The site on this target, an alkylhydroperoxidase family enzyme from Actinomycetota, posed a problem of mixed chemistry. Its helices and loops set lysines and arginines beside acidic groups and hydrophobic patches, so a binder had to cover nonpolar surface while accommodating the surrounding charges.

Target sequence: MTSALRRLDYEQLDASLQEALGPKVRRLGYLGEFFAVAGHQPAAMLAFHEFTEALKRALPPELAEVVALTAAAELGSDYERCQHERLAVSLGFGLAWIAAAEGREGSDPSFLSDEARCTRDLVLAILADRGHEAGVQVDVAIEQLGEEQTVAVLLLIGRSVAHGFVSNSTGLTAPVPSVFDGAAVVTAS

The starting design was a 66-residue minibinder: SIEEAEEEFAEFLRELKVEFLSEDEVAVGFRAFLSNEKGYPESEFADYDFSNPEIVDRILDLRAER

Predicted starting complex, target first:
């Protein structure tokens, strides 16, 4: 199914995006479809990218990934979910951990640290009521993570929503298969 | 050797096809790779500077060679 919104090729991107993304695209071998869509707003896309990277630097990788995986699963963004599954593997997280972060049927939350579990609870609470009624989860997060990391989590949830809304509304599909789709190398027995 | 593990980690990353990895994520991932996939005891890399830009760049360049 073709979307009316044109996906920009690398050569069609504004020069500022070409410069920022060029080395990474050459190393990766492709331009991610999110950038091909969001590249219609080059200044905003650069700011969004830098915003995301700043939040990731403010958080341990476990917390950043549990936010991304929980939010992607809740928003139904297969694009983000499959990408973040593979990123989590590259960071050393096991499939049982990833399944827990996504809340997959039969998963075991004890694979998540206490900090990751409270973070996941906060993501779920915020998404369930558009940020209303999450005061308990915010208080727990402040107690377990401190204020700096709690604010980073709150902002990263919003970033995940923005990404998920763009991905879902423009019909982006997973650029890579889920780590759970491989019959020969199946997870956590 | 750790240098041989750099090439193996670059191949591992190529097969994963993650859209973007930050330099910090490469460093974290490589440390985890040595422990999880290569079985190195922590004592063999406890003082290794995984955040050294030359090492991160070498891994990313090796990833791009294919």
């Amino acid at each position: 199914m073709t979307s009316a919104l044109r996906r920009l090729d690398y050569e069609q991107l504004d020069a500022s995006l070409q410069e920022a993304l060029g080395p990474k695209v050459r190393r990766l071998g492709y331009l991610g479809e999110f950038f091909a869509v969001a590249g219609h707003q080059p200044a905003a896309m650069l700011a969004f990218h830098e915003f995301t990277e700043a939040l990731k630097r403010a958080l341990p990788p476990e917390l950043a990934e549990v936010v991304a995986l929980t939010a992607a699963a809740e928003l139904g963004s297969d694009y983000e979910r499959c990408q973040h599954e593979r990123l989590a593997v590259s960071l050393g997280f096991g499939l049982a951990w990833i399944a827990a972060a996504e809340g997959r049927e039969g998963s075991d939350p004890s694979f998540l640290s206490d900090e990751a579990r409270c973070t996941r609870d906060l993501v779920l609470a915020i998404l369930a009521d558009r940020g209303h009624e999450a005061g308990v989860q915010v208080d727990v997060a402040i107690e377990q993570l401190g204020e700096e990391q709690t604010v980073a989590v709150l902002l990263l949830i919003g970033r995940s929503v923005a990404h998920g809304f763009v991905s879902n509304s423009t019909g982006l599909t997973a650029p890579v298969p889920s780590v759970f789709d491989g019959a020969a190398v199946v997870t956590a027995s | 050797s750790i240098e041989e593990a750099e090439e193996e980690f670059a191949e591992f990353l190529r097969e994963l096809k993650v859209e973007f990895l930050s330099e910090d994520e490469v460093a974290v991932g490589f440390r985890a790779f040595l422990s999880n996939e290569k079985g190195y005891p922590e004592s063999e890399f406890a003082d290794y500077d995984f955040s050294n830009p030359e090492i991160v760049d070498r891994i990313l360049d090796l990833r791009a060679e294919r």

All structures and binding effects described here were computed, and only experiments could confirm them. Each candidate was built from the current lead and compared with it, and substitutions always refer to the binder.

## Candidate 1: E25D+R63L+A64G

Binder E25, in helix 2, formed a salt bridge with target K56 and lay against target L87 and L91, close to the like-charged target E65. Binder R63, in helix 3, and A64, just beyond it, only grazed target R27, with R63 also brushing target L28.

Predicted binding was improved, and this became the current lead. D25 kept the bridge and leucine contacts without crowding target E65. L63 rested against target R27, and the G64 backbone hydrogen-bonded to target R26, although binder D61 lost its bridge to target R27. Reduced charge repulsion and a more adaptable backbone may have helped, but no single substitution could be credited.

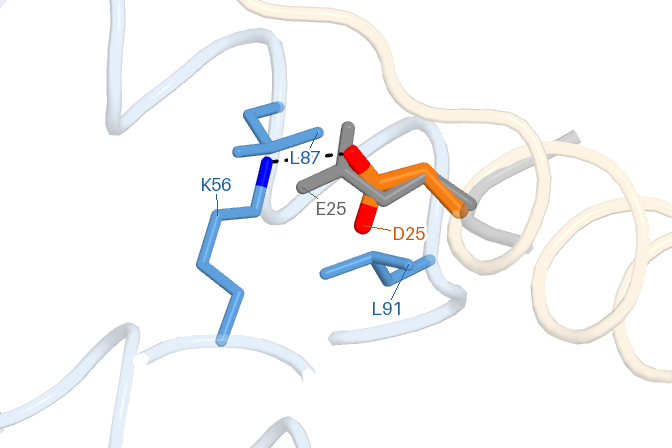
E25D is shown with target K56, L87 and L91, with the old side chain in gray, the new one in orange and target residues in blue. Dashes in these pictures mark polar contacts in a single prediction; the description keeps to bonds found in a majority of the models.

## Candidate 2: R58K

Binder R58, in helix 3, had no lasting contact with the target. With lysine there, predicted binding was essentially unchanged, and the current lead stayed. K58 was equally uninvolved, as might be expected of a conservative exchange away from the interface.

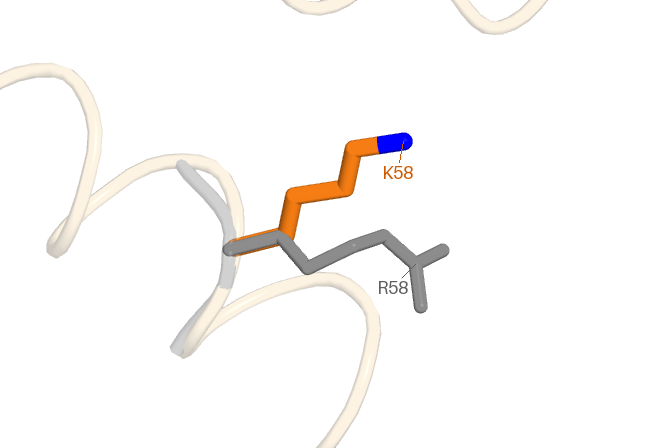
R58K is shown with no target residue near enough to draw.

## Candidate 3: E19S+D25Y+E65F

Binder E19, in the loop between helices 1 and 2, touched target F35, Y79 and Q83 and hydrogen-bonded to that tyrosine. Binder D25 paired with target K56, and binder E65, near the chain's end, with target R27.

The calculation strongly disfavored this combination. S19 no longer reached target F35 or Y79, Y25 kept nonpolar contacts without the salt bridge, and F65 only skimmed target P23 and R27. Removing three acids from a site rich in basic residues probably cost charge complementarity, though their shares could not be separated.

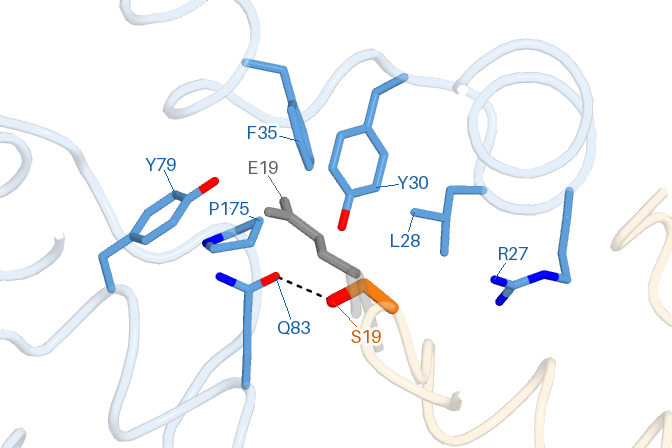
E19S is shown with target R27, L28, Y30, F35, Y79, Q83 and P175.

## Candidate 4: D25K

Binder D25 sat against target L87 and L91 while pairing with target K56. Reversing its charge was predicted to weaken binding severely. The complex could not be modelled reliably, so no new contacts could be read. Repulsion between the new lysine and target K56 was the likely cause.

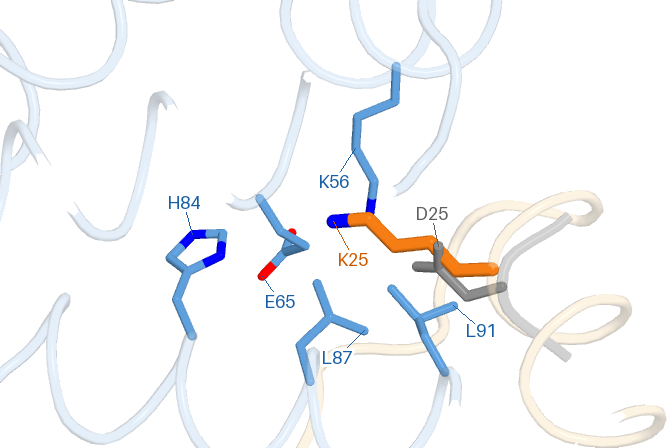
D25K is laid onto the earlier design's pose, with target K56, E65, H84, L87 and L91.

## Candidate 5: E65T

Binder E65 lay against target P23 and R27 and formed a salt bridge with the arginine. Predicted binding was reduced with threonine. T65 made no persistent contact, and the neighboring binder G64 lost its backbone hydrogen bond to target R26. A short, neutral side chain apparently could not hold the tail against this basic helix.

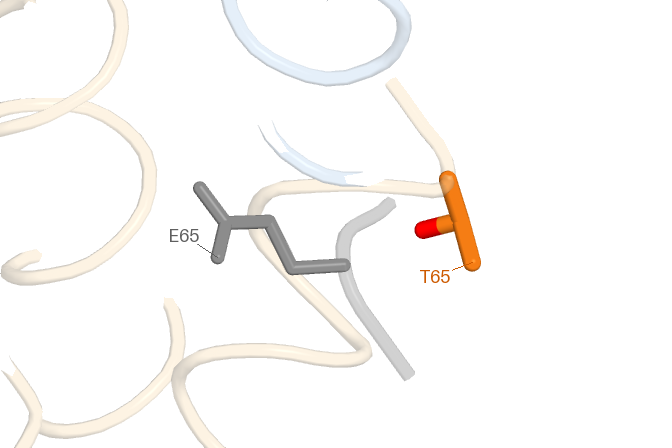
E65T is shown with the old binder laid onto the new pose and no target residue near enough to draw.

## Candidate 6: D25E

This substitution restored the original glutamate where binder D25 met target K56, L87 and L91. It left predicted binding about level, and aspartate was retained. E25 made the same contacts, though it again approached target E65. Charge seemed to matter more than length here, which suggested that the first candidate's gain came mainly from its other substitutions.

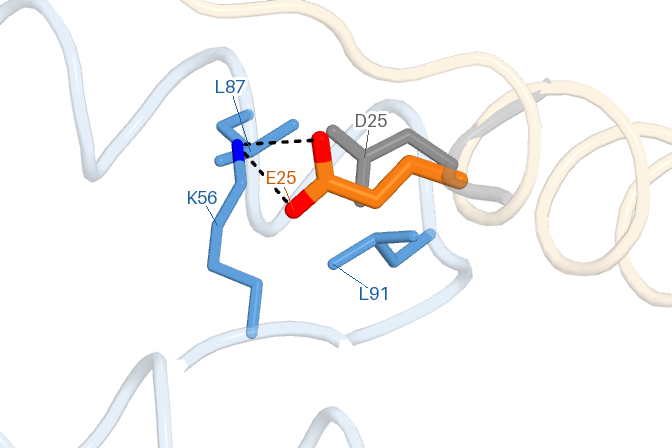
D25E is shown with target K56, L87 and L91.

## Candidate 7: V18I

Binder V18, in the loop after helix 1, nestled against target R86 and L87, with its backbone hydrogen-bonded to target R27. The calculation had no clear preference for isoleucine, so valine stayed. I18 preserved these interactions, suggesting room for an extra carbon but little reward for it.

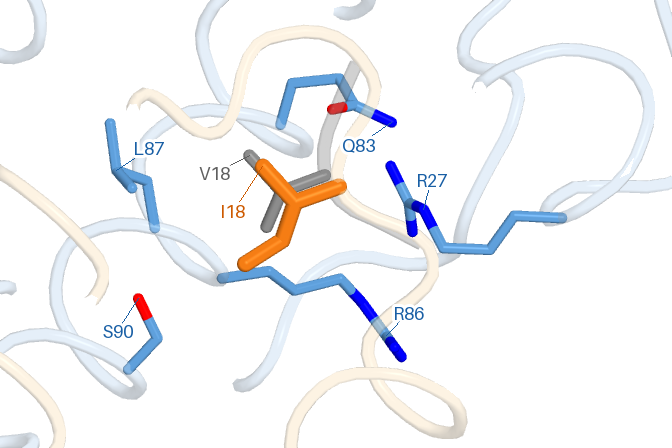
V18I is shown with target R27, Q83, R86, L87 and S90.

## Candidate 8: E65Y

Tyrosine replaced binder E65, the acid that touched target P23 and paired with target R27. The substitution was disfavored by the calculation. Y65 still leaned on target R27, but the salt bridge, the proline contact and the hydrogen bond from binder G64 to target R26 were gone. Aromatic contact with the arginine seemed a poor substitute for a negative charge.

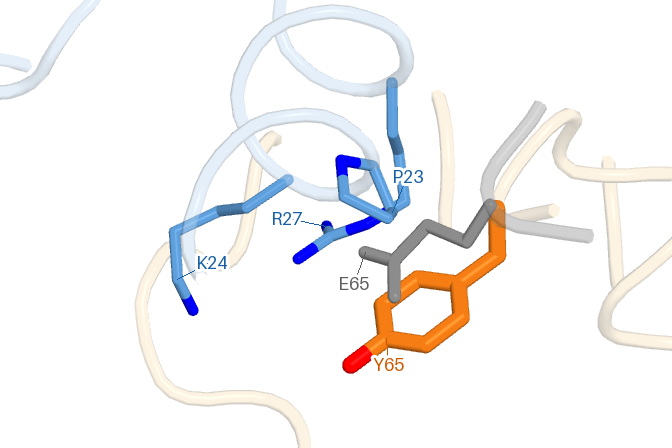
E65Y is shown with target P23, K24 and R27.

## Candidate 9: V18Q+A32R+N36Q

Binder V18 covered target R86 and L87. In helix 2, binder A32 lightly touched target L91 and G92, and binder N36 hydrogen-bonded to the backbone of target G92.

Predicted binding was sharply reduced. Q18 kept valine's contacts and added target Q83, R32 reached target G92 and F93, and Q36 touched target G92 without the hydrogen bond. Placing a polar amide against target L87 may have been costly, but the cause was not isolated. The lost hydrogen bond alone seemed insufficient, since it had also vanished with R58K at no clear cost.

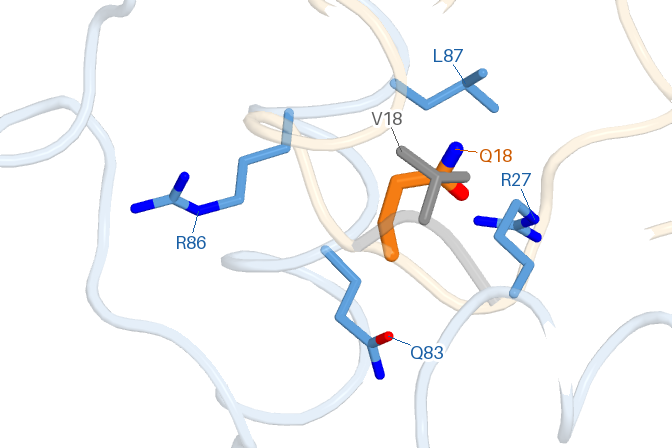
V18Q is shown with target R27, Q83, R86 and L87.

## Candidate 10: F9L

Binder F9, in helix 1, made only glancing contact with target S90. Leucine brought no appreciable change in predicted binding and was not adopted. L9 had no sustained target contact, while binder F12 settled against target S90, so the ring at position 9 appeared dispensable for the interface.

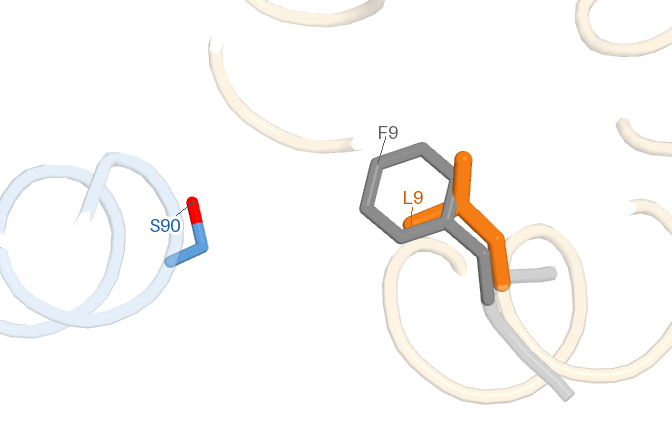
F9L is shown with target S90.

## Candidate 11: L21K

Binder L21, in the loop before helix 2, rested against target R27. Lysine was predicted to weaken binding greatly. K21 lay instead by target K56 and H84, forming a salt bridge with target E80 but approaching the positive target R159. Binder K17 and E19 lost backbone hydrogen bonds to target Q83 and K24, respectively. The new ion pair probably could not repay a disturbed loop and an added charge among basic residues.

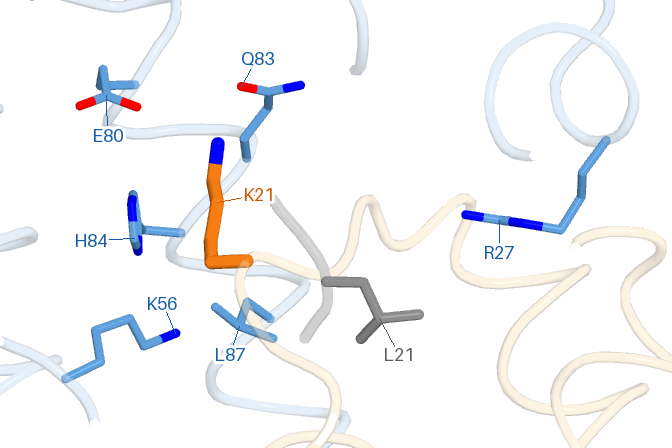
L21K is shown with target R27, K56, E80, Q83, H84 and L87.

## Candidate 12: F12Y+E15A+E65I

In helix 1, binder F12 brushed target V89 and S90, and binder E15 brushed target R86. Binder E65 held its salt bridge to target R27.

Together, the substitutions reduced predicted binding. Y12 remained peripheral, A15 lost touch with the target, and I65 met target P23 and R27 without a charge to offer. The missing bridge was a plausible cause, in line with the earlier substitutions at position 65.

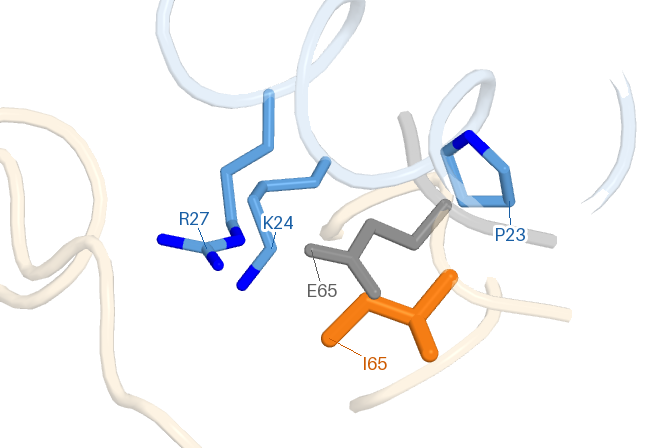
E65I is shown with target P23, K24 and R27.

## Candidate 13: S22P

Binder S22, in the loop leading into helix 2, lay at the edge of target E53 and K56. The calculation disfavored proline here. P22 made little contact itself, but binder F20 lost its backbone hydrogen bond to target K56, and binder D25 slipped off target L87. Proline's constrained backbone may have shifted these neighbors.

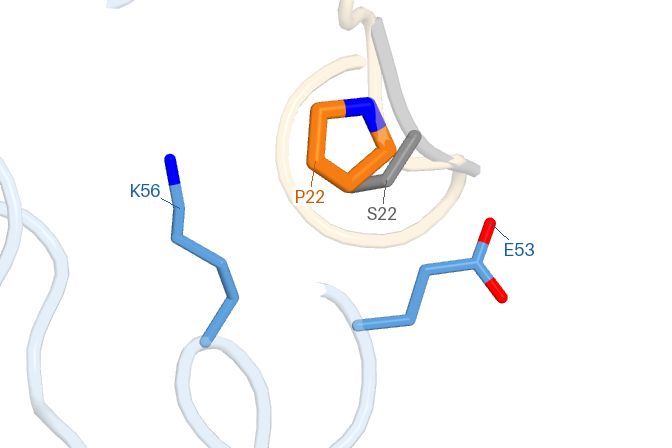
S22P is shown with target E53 and K56.

## Candidate 14: F12Y

Binder F12, in faint contact with target V89 and S90, was now changed alone. Predicted binding was effectively unchanged, and phenylalanine stayed. Y12 was just as marginal, its hydroxyl finding no target partner. This pointed to the other substitutions as the source of candidate 12's loss.

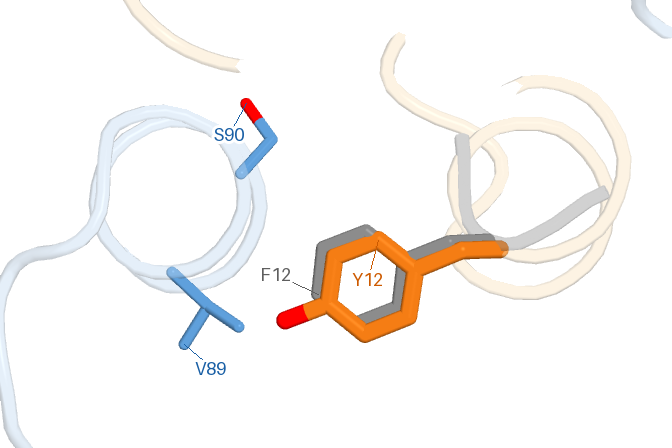
F12Y is shown with target V89 and S90.

## Candidate 15: E15A+F20Q+E37M

Binder E15 and E37 only skirted target R86 and S189, respectively. Binder F20, in the interface loop, lay against target F34, F35 and H49, with a backbone hydrogen bond to target K56.

The set was neither favored nor disfavored by the calculation and was not carried forward. A15 stayed marginal, Q20 kept only the backbone bond, and M37, in helix 2, gained contact with target V186 and A188. That gain may have offset the lost aromatic contacts, or the ring may have contributed little. The tolerance of E15A further implicated E65I in candidate 12.

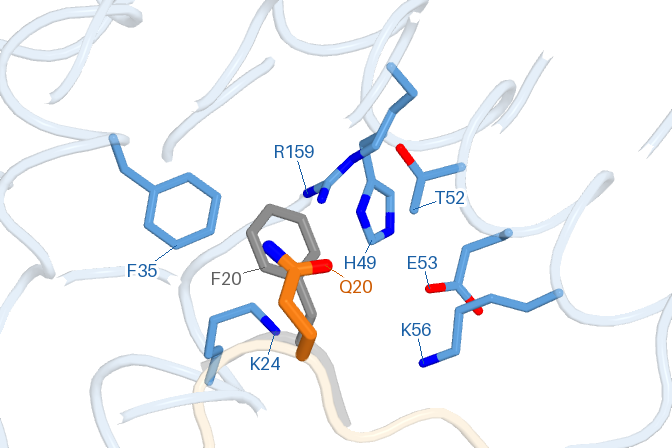
F20Q is shown with target K24, F35, H49, T52, E53, K56 and R159.

## Candidate 16: L13K+V18F+A32L

Binder L13, in helix 1, grazed target S90, and binder A32 grazed target L91 and G92. Binder V18 fitted against target R86 and L87.

Predicted binding was drastically reduced, and no dependable binding arrangement emerged. A bulky ring at position 18 might have overfilled its space, but the new charge at 13 or the larger residue at 32 could also have been responsible.

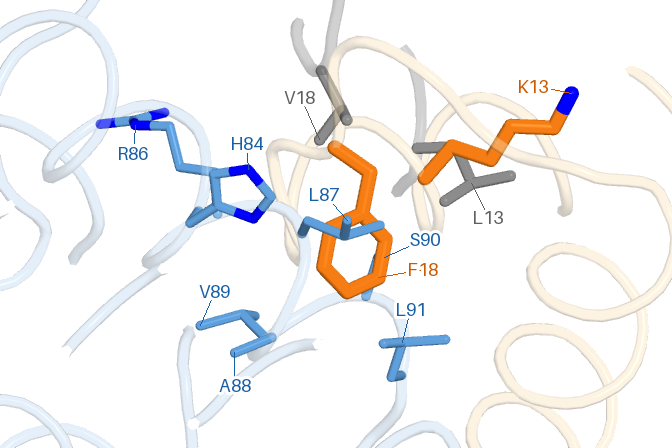
V18F and L13K are laid onto the earlier design's pose, with target H84, R86, L87, A88, V89, S90 and L91.

## Candidate 17: K17R+D25E+E37D

Binder K17, in the interface loop, hydrogen-bonded to the backbone of target L28 and, through its own backbone, to target Q83. Binder D25 paired with target K56, and binder E37 only just reached target S189.

These exchanges left predicted binding much the same, and the current lead stood. R17 kept the bond to target Q83, lost the one to target L28 and touched target V176, while nearing the like-charged target R86. E25 kept the salt bridge, and D37 stayed peripheral. Preserving each charge probably limited the effect.

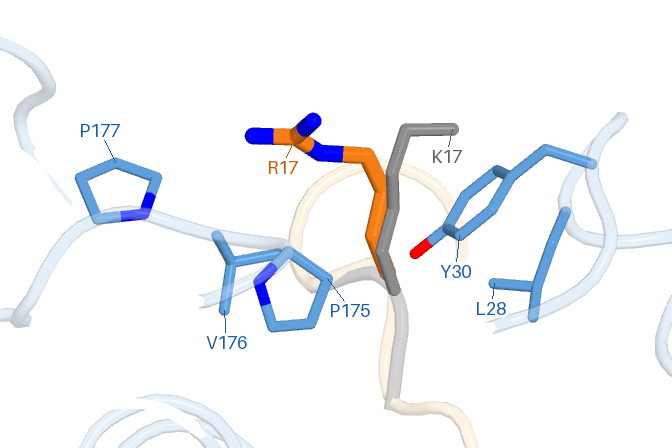
K17R is shown with target L28, Y30, P175, V176 and P177.

## Candidate 18: F20M

Binder F20 contacted target F34, F35 and H49, and its backbone bonded to target K56. Methionine was predicted to strengthen binding, and this candidate became the current lead.

M20 kept target F35 and H49, gave up target F34 and the backbone bond, and added target K24. That lysine also gained a backbone hydrogen bond with binder L21 and a salt bridge with binder E65. A flexible, nonpolar side chain probably let the loop settle more comfortably than the rigid ring had, while keeping contacts that glutamine had lacked.

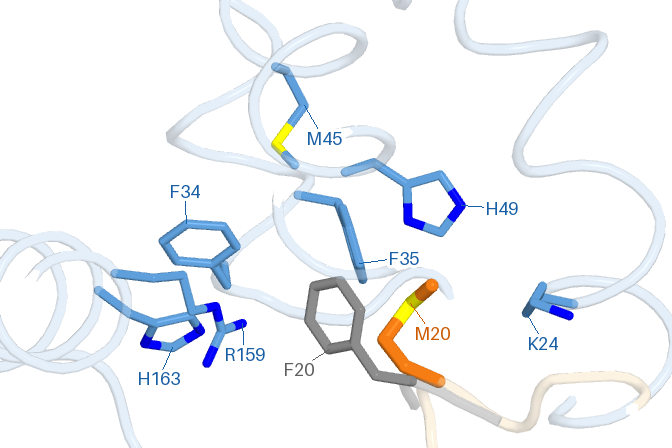
F20M is shown with target K24, F34, F35, M45, H49, R159 and H163.

## What the predictions favored

The best design carried F20M+E25D+R63L+A64G. Its predicted binding was greatly improved over the start, and its interface was modelled with confidence.

Final sequence: SIEEAEEEFAEFLRELKVEMLSEDDVAVGFRAFLSNEKGYPESEFADYDFSNPEIVDRILDLLGER

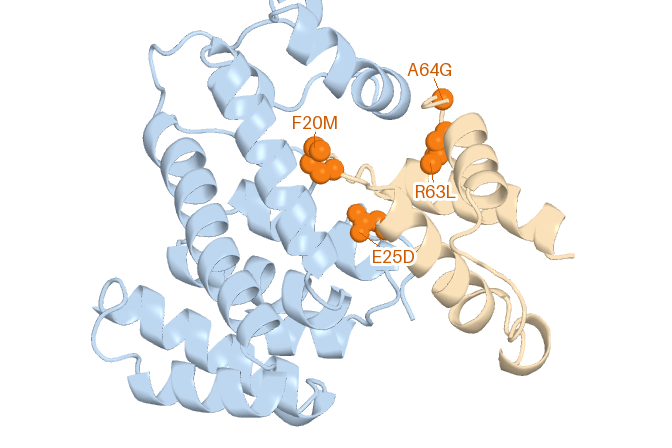
The final complex is shown with the target in pale blue, the binder in pale orange and the side chains that differ from the start as orange spheres.

The binder's loop from K17 to L21 carried much of the modelled interface, making backbone hydrogen bonds with target K24, R27 and Q83. The predictions favored a compact hydrophobic residue, valine or isoleucine, at binder position 18 against target L87, and methionine at 20 against target F35 and H49. They favored leucine over lysine at 21. Binder E19 hydrogen-bonded to target Y79, though its contribution was never tested alone.

On either side of this loop, the calculation favored acids facing basic residues: aspartate or glutamate at binder position 25 for target K56, and glutamate at 65 for target K24 and R27. Binder L63 and G64 supported the tail's contact with target R26 and R27, but were never assessed separately. Binder L13 and L16 by target S90, and V28 by target P61 and L91, supplied further nonpolar contact, while positions 9, 12 and 58 tolerated similar residues.

The predictions argued against lysine at binder position 21 or 25, proline at 22 and uncharged residues at 65. Polar or bulky residues at 18 also warranted caution, although that evidence came only from combined substitutions.